The starting design was an antibody Fv set against a DUF3883 domain-containing protein.

Target: MIESKAIEFVAKYYQNLGYSVIDRQKDNVGYDLLVENSIEKLHIEVKGTSGPDRRFFLSRNERRKSEEIPEWRLALVSSALSKPRMKIYTASEMERAFSFDAKCWECTENNQDTSL

Starting Fv: VH: EVQLQESGPSLVKPSQTLSLTCSVTGDSVSRYGWSWIRKFPGNKLEYMGYISGLGTTNYHPSLKSRISITRDTSKNQYYLQLNSVTTEDTATYYCARYTSDYWGQGTSVTVSS VL: DIVLTQSPATLSVTPGDSVSLSCRASQSVYIFLHWYQQKSHESPRLLIKYADELESGIPSRFSGSGSGTDFTLSINSVETEDFGMYFCQQTWSNPYTFGGGTKLEIK

H: and L: mark heavy- and light-chain residues, numbered sequentially rather than by an antibody scheme; target residues have no prefix. Every structure and outcome here reflects how a prediction model saw the interface, and none was measured in a lab.

The light chain lay along a target helix, with L:F32 against F9, K12, Y13 and N16, L:W92 against E8 and K12, and L:T91 hydrogen-bonded to N16. L:D52 formed a salt bridge with R85. The heavy chain reached the helix's end through H:Y98 and a loop at S38 through H:R31.

## Variant 1: H:R31N/H:Y50S/H:T99I

H:R31 had a backbone hydrogen bond to S38, while H:Y50 grazed Q15 and H:T99 grazed N16 and L17. With these swaps, the binder was predicted to grip the target worse. H:N31 bonded to S38 and met I39, and H:I99 rested on N16, but H:S50 lost touch. L:Y30 also left P84, and L:Y50 left N16 and L17, losses that may have outweighed the gains.

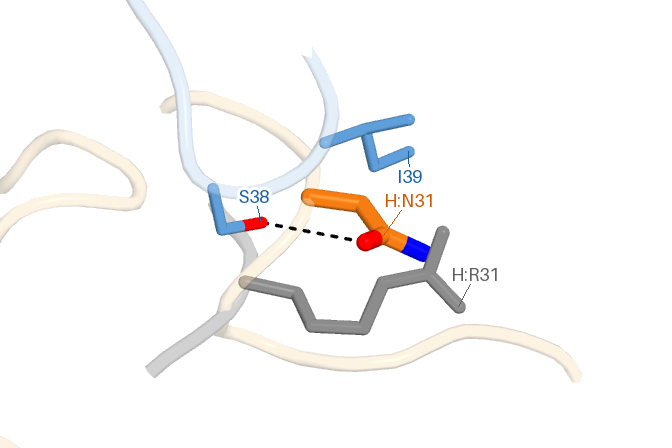
H:R31N beside S38 and I39, with the old side chain gray, the new one orange and target residues blue. The close-ups each come from a single predicted structure, whose polar contacts are dashed; a bond that most other predictions lack is treated as absent in the text.

## Variant 2: H:Y98H/L:Y30Q/L:Y50W

H:Y98 bonded to the Q15 backbone and touched N16 and G18. L:Y30 covered F9 and P84, and L:Y50 covered Y13, N16 and L17. Predicted affinity stayed about the same, so the start remained the working design. Histidine kept the Q15 bond and N16, glutamine made only faint contact, and tryptophan held just Y13. New heavy-chain contacts with G18 and N37 perhaps compensated.

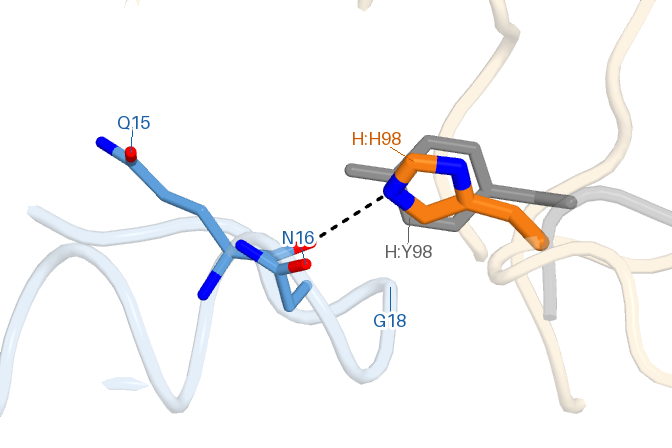
H:Y98H with target Q15, N16 and G18.

## Variant 3: H:S30T/H:Y32G/L:Y30V

H:S30 brushed S38, H:Y32 had no lasting contact, and L:Y30 lay on F9 and P84. The model suggested tighter binding, and this became the working design. H:T30 took over the S38 backbone bond from H:R31, and compact, nonpolar L:V30 still covered F9 and P84. H:L54 reached N37, while L:D52 and L:S67 engaged K83. Shedding two bulky rings may have let the Fv settle more snugly.

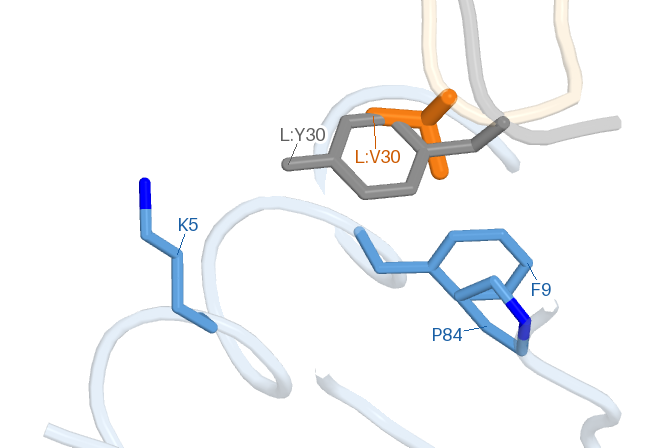
L:Y30V with target K5, F9 and P84.

## Variant 4: H:L54P/L:F32D

H:L54 sat against E36 and N37, and L:F32 against F9, K12, Y13 and N16. The complex was expected to be far less stable, and the model could not place the binder reliably. Aspartate put a charge where a ring had met aromatic neighbors, a plausible cause, though proline could also have distorted CDR-H2.

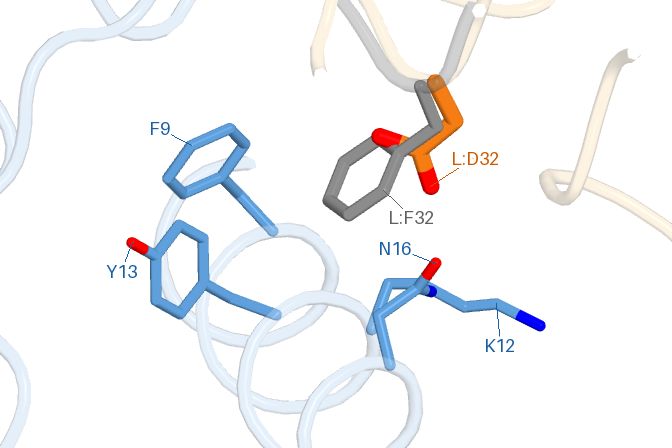
L:F32D, overlaid on the working design's pose, with target F9, K12, Y13 and N16.

## Variant 5: H:Y98G/L:I31L/L:Y96R

H:Y98 contacted Q15, N16 and G18, L:I31 touched F9, and L:Y96 skimmed N16. The predicted grip was much worse. Glycine retained only a trace of contact with N16, leucine shifted from F9 to K83 and P84, and arginine merely brushed Q15 and N16. Thinner coverage of the helix may explain the drop.

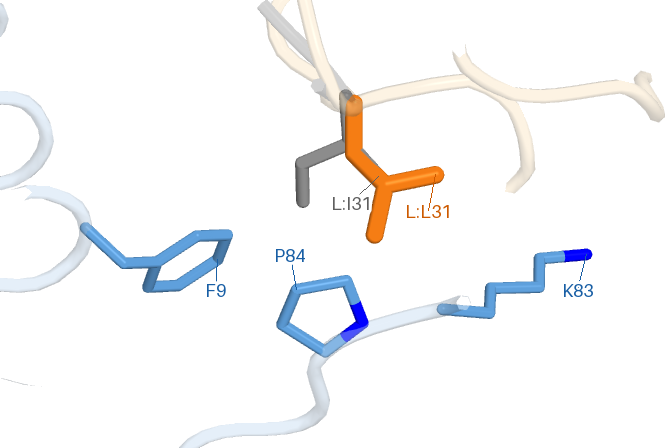
L:I31L with target F9, K83 and P84.

## Variant 6: H:R31K/H:G32I/L:F32P

H:R31 and H:G32 lightly touched the S38 loop, while L:F32 lay against the helix. These swaps sharply weakened predicted affinity, leaving no trustworthy binding geometry. Proline cannot supply phenylalanine's broad face and may have bent CDR-L1, although the heavy-chain swaps could share the blame.

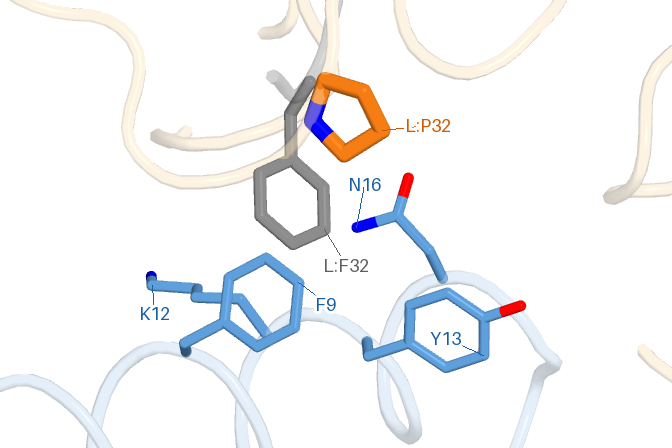
L:F32P, overlaid on the working design's pose, with target F9, K12, Y13 and N16.

## Variant 7: L:V30L/L:W92V

L:V30 touched F9 and P84; L:W92 lay along E8 and K12, with a backbone bond to K12. The binder was predicted to bind far less tightly, and its placement became uncertain. Position L:30 had already accommodated larger residues, so the likelier problem was losing tryptophan, whose flat ring suits the long side chains of glutamate and lysine.

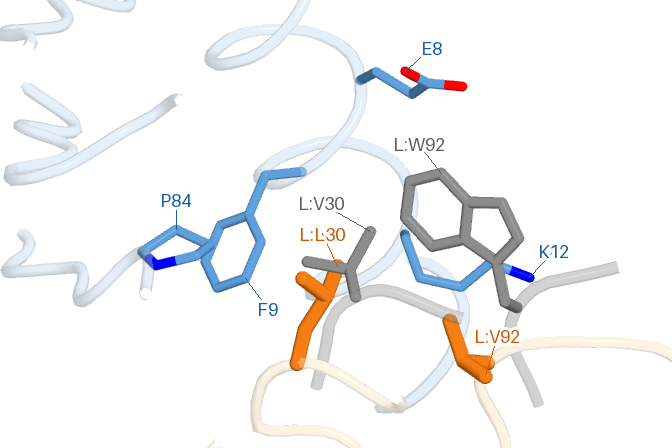
L:V30L/L:W92V with target E8, F9, K12 and P84.

## Variant 8: H:L54K/L:Y50W

H:L54 leaned on E36 and N37, and L:Y50 on Y13 and N16. The modelled complex was much less stable, with no dependable docking. L:Y50W had been tolerated in variant 2, albeit among different swaps, so suspicion fell on the lysine despite its possible attraction to E36.

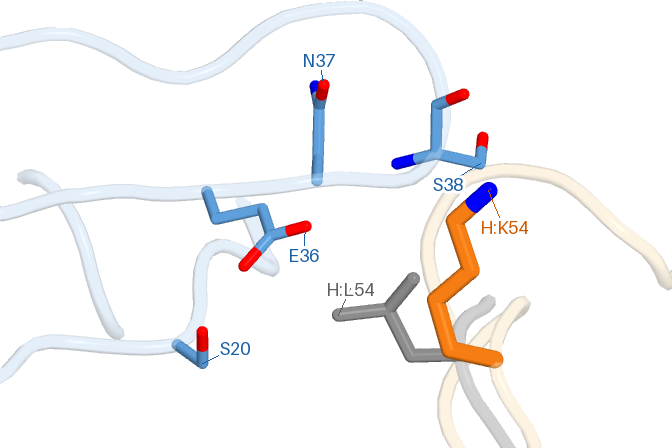
H:L54K, overlaid on the working design's pose, with target S20, E36, N37 and S38.

## Variant 9: H:R31T/H:G33L/H:S52T

H:R31 grazed S38 and I39, and neither H:G33 nor H:S52 consistently reached the target. With this trio, the predicted grip improved, and it became the working design. H:T31 met I39, H:L33 covered N16 and G18, and H:T52 also met G18. Glycine has no side chain, so these residues probably filled open space at the helix's end. L:Y96 gained a hydrogen bond to N16, while H:Y98 let go of Q15 and G18.

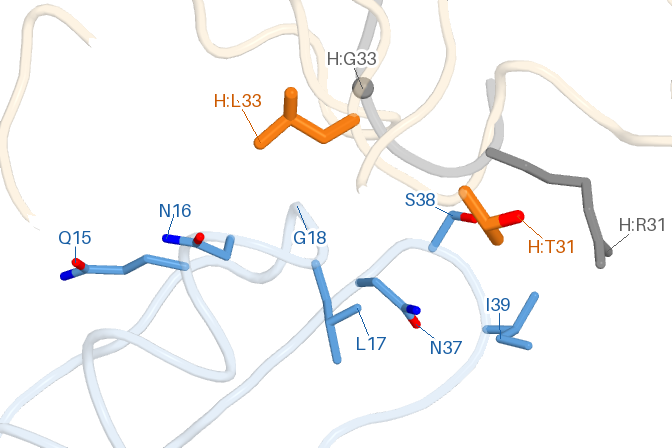
H:G33L/H:R31T with target Q15 through G18 and N37 through I39.

## Variant 10: H:Y98L/L:I31N/L:D52K

H:Y98 now bonded to N16 and touched L17, L:I31 touched F9 and K83, and L:D52 paired with K83 and R85. Computed affinity fell steeply, and no convincing arrangement emerged. Lysine would face two like charges, and asparagine would offer F9 less nonpolar surface; either could have contributed.

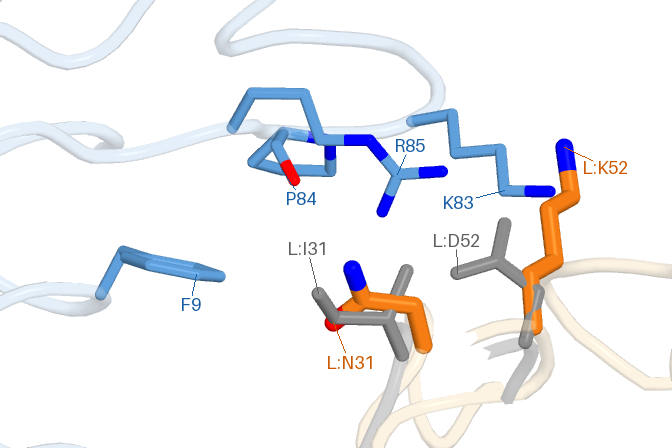
L:I31N/L:D52K, overlaid on the working design's pose, with target F9, K83, P84 and R85.

## Variant 11: H:Y98N/H:T99V

H:Y98 held N16 and L17, while H:T99 had no persistent contact. The prediction was tighter binding, and the pair joined the working design. H:V99 settled against N16, and H:N98 only skimmed N16 and L17. The contacts do not fully explain the gain, though the tyrosine may have become dispensable once H:L33 covered that area.

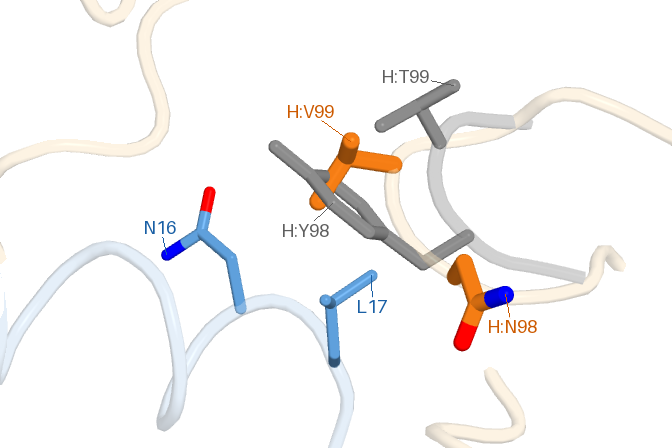
H:Y98N/H:T99V with target N16 and L17.

## Variant 12: H:T31S/H:L54E/L:F32P

H:T31 touched I39, H:L54 touched N37 and S38, and L:F32 still spanned its helix patch. The complex was expected to be far less stable, and the binder's position was unresolved. Losing the phenylalanine was again a likely cause, but glutamate near E36, or the methyl group lost beside I39, could also have hurt.

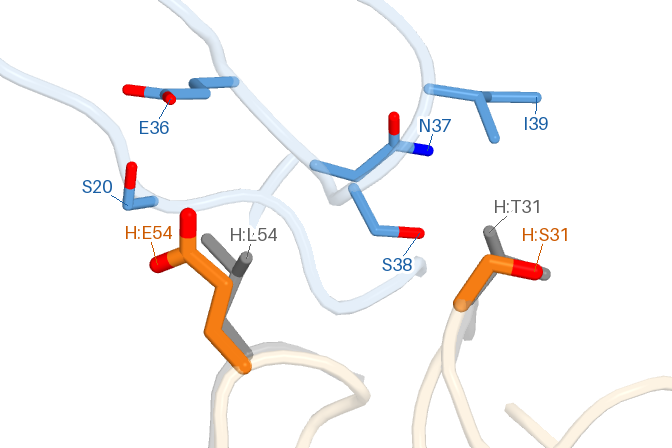
H:L54E/H:T31S, overlaid on the working design's pose, with target S20 and E36 through I39.

## Variant 13: H:V29I/H:S100M/L:S93D

None of the three old residues kept contact with the target. With the swaps, the modelled grip was about the same, and they were not kept. L:D93 formed a salt bridge with K12, while the other two stayed clear. Water competes for exposed charges, which may have limited the bridge's value.

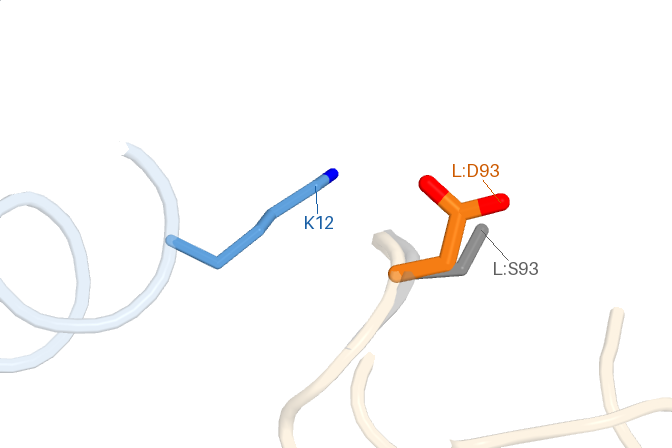
L:S93D with target K12.

## Variant 14: L:S93D/L:N94L

Neither L:S93 nor L:N94 engaged the target. Predicted affinity was essentially unchanged, so the working design stood. The K12 bridge reappeared, and leucine found no partner for its nonpolar side chain.

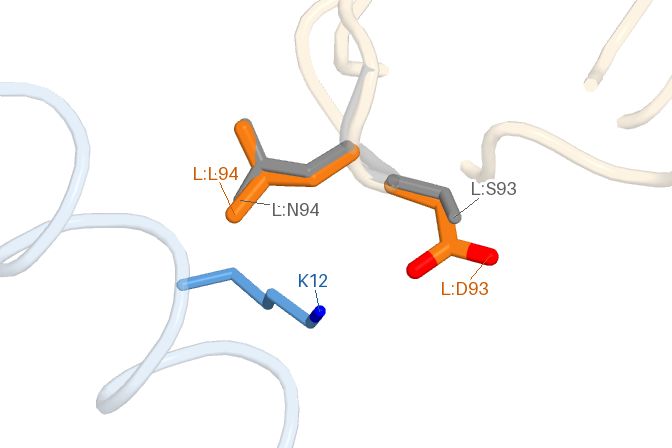
L:S93D/L:N94L with target K12.

## Variant 15: H:S100M/L:S93D

H:S100 and L:S93 both sat outside the contact surface. The binder was expected to bind about as tightly, and the pair was set aside. Methionine stayed out of contact and aspartate only brushed K12, suggesting an easily broken bridge.

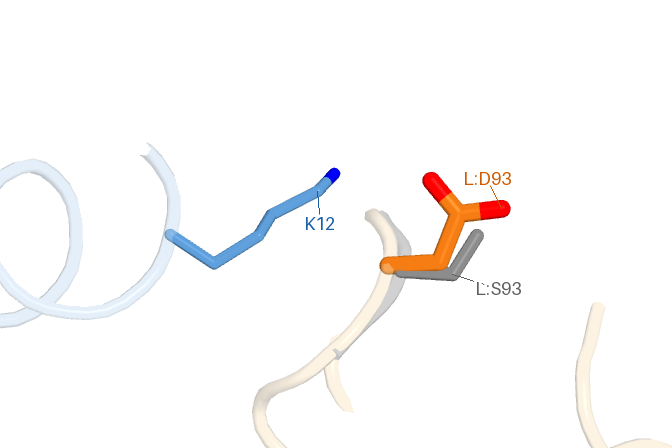
L:S93D beside target K12.

## Variant 16: H:V29I/L:S93D

H:V29 and L:S93 had no regular target partners. The computed complex was about as stable as before, and neither swap was carried forward. Isoleucine remained off the interface, and the K12 bridge again formed without evident benefit.

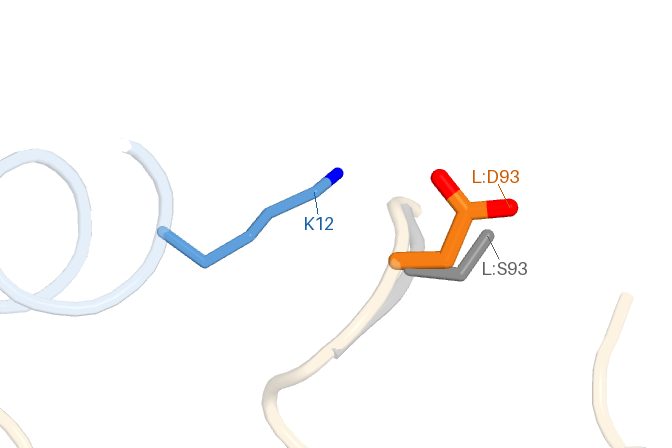
L:S93D and the target's K12.

## Variant 17: L:I31W/L:D52A/L:Y96K

L:I31 touched F9 and K83, L:D52 bridged K83 and R85, and L:Y96 bonded to N16. The predicted grip was far worse, with no credible placement. Alanine removed the charge pairing, tryptophan may have crowded F9, and lysine may have disrupted the N16 bond; their effects could not be separated.

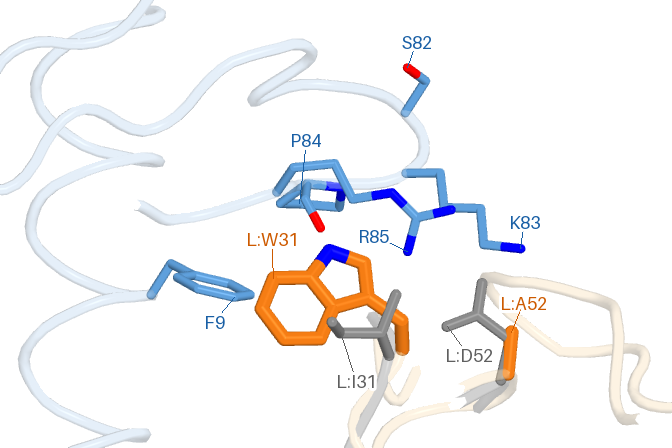
L:I31W/L:D52A, overlaid on the working design's pose, with target F9 and S82 through R85.

## The resulting design

Variant 11 was the best overall, predicted to bind far better than the start, with a confidently modelled interface. It carried H:S30T/H:R31T/H:Y32G/H:G33L/H:S52T/H:Y98N/H:T99V/L:Y30V.

Its sequence: VH: EVQLQESGPSLVKPSQTLSLTCSVTGDSVTTGLWSWIRKFPGNKLEYMGYITGLGTTNYHPSLKSRISITRDTSKNQYYLQLNSVTTEDTATYYCARNVSDYWGQGTSVTVSS VL: DIVLTQSPATLSVTPGDSVSLSCRASQSVVIFLHWYQQKSHESPRLLIKYADELESGIPSRFSGSGSGTDFTLSINSVETEDFGMYFCQQTWSNPYTFGGGTKLEIK

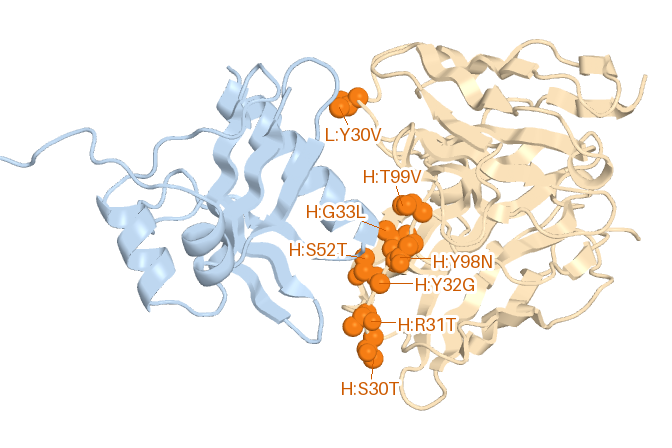
The whole final complex, with the target pale blue, the binder pale orange and changed side chains as orange spheres.

## What this target wants

The predictions favored aromatic rings along the helix: L:F32 over F9, K12, Y13 and N16, L:W92 along E8 and K12, and L:Y50 against Y13. They also favored compact nonpolar residues at L:30 and L:31 beside F9, an acid at L:52 facing K83 and R85, and hydrogen bonds to N16 from L:T91 and L:Y96.

On the heavy chain, they favored modest side chains: H:L33, H:T52 and H:V99 around N16 and G18, and H:T30, H:T31 and H:L54 along N37 to I39.

They disfavored variants that removed the L:F32 or L:W92 ring, lost the L:D52 charge, or put charge at L:96 or charge or proline at H:54. An extra salt bridge to K12 brought no predicted gain. Because swaps always came in groups, these position-by-position preferences remain inferences.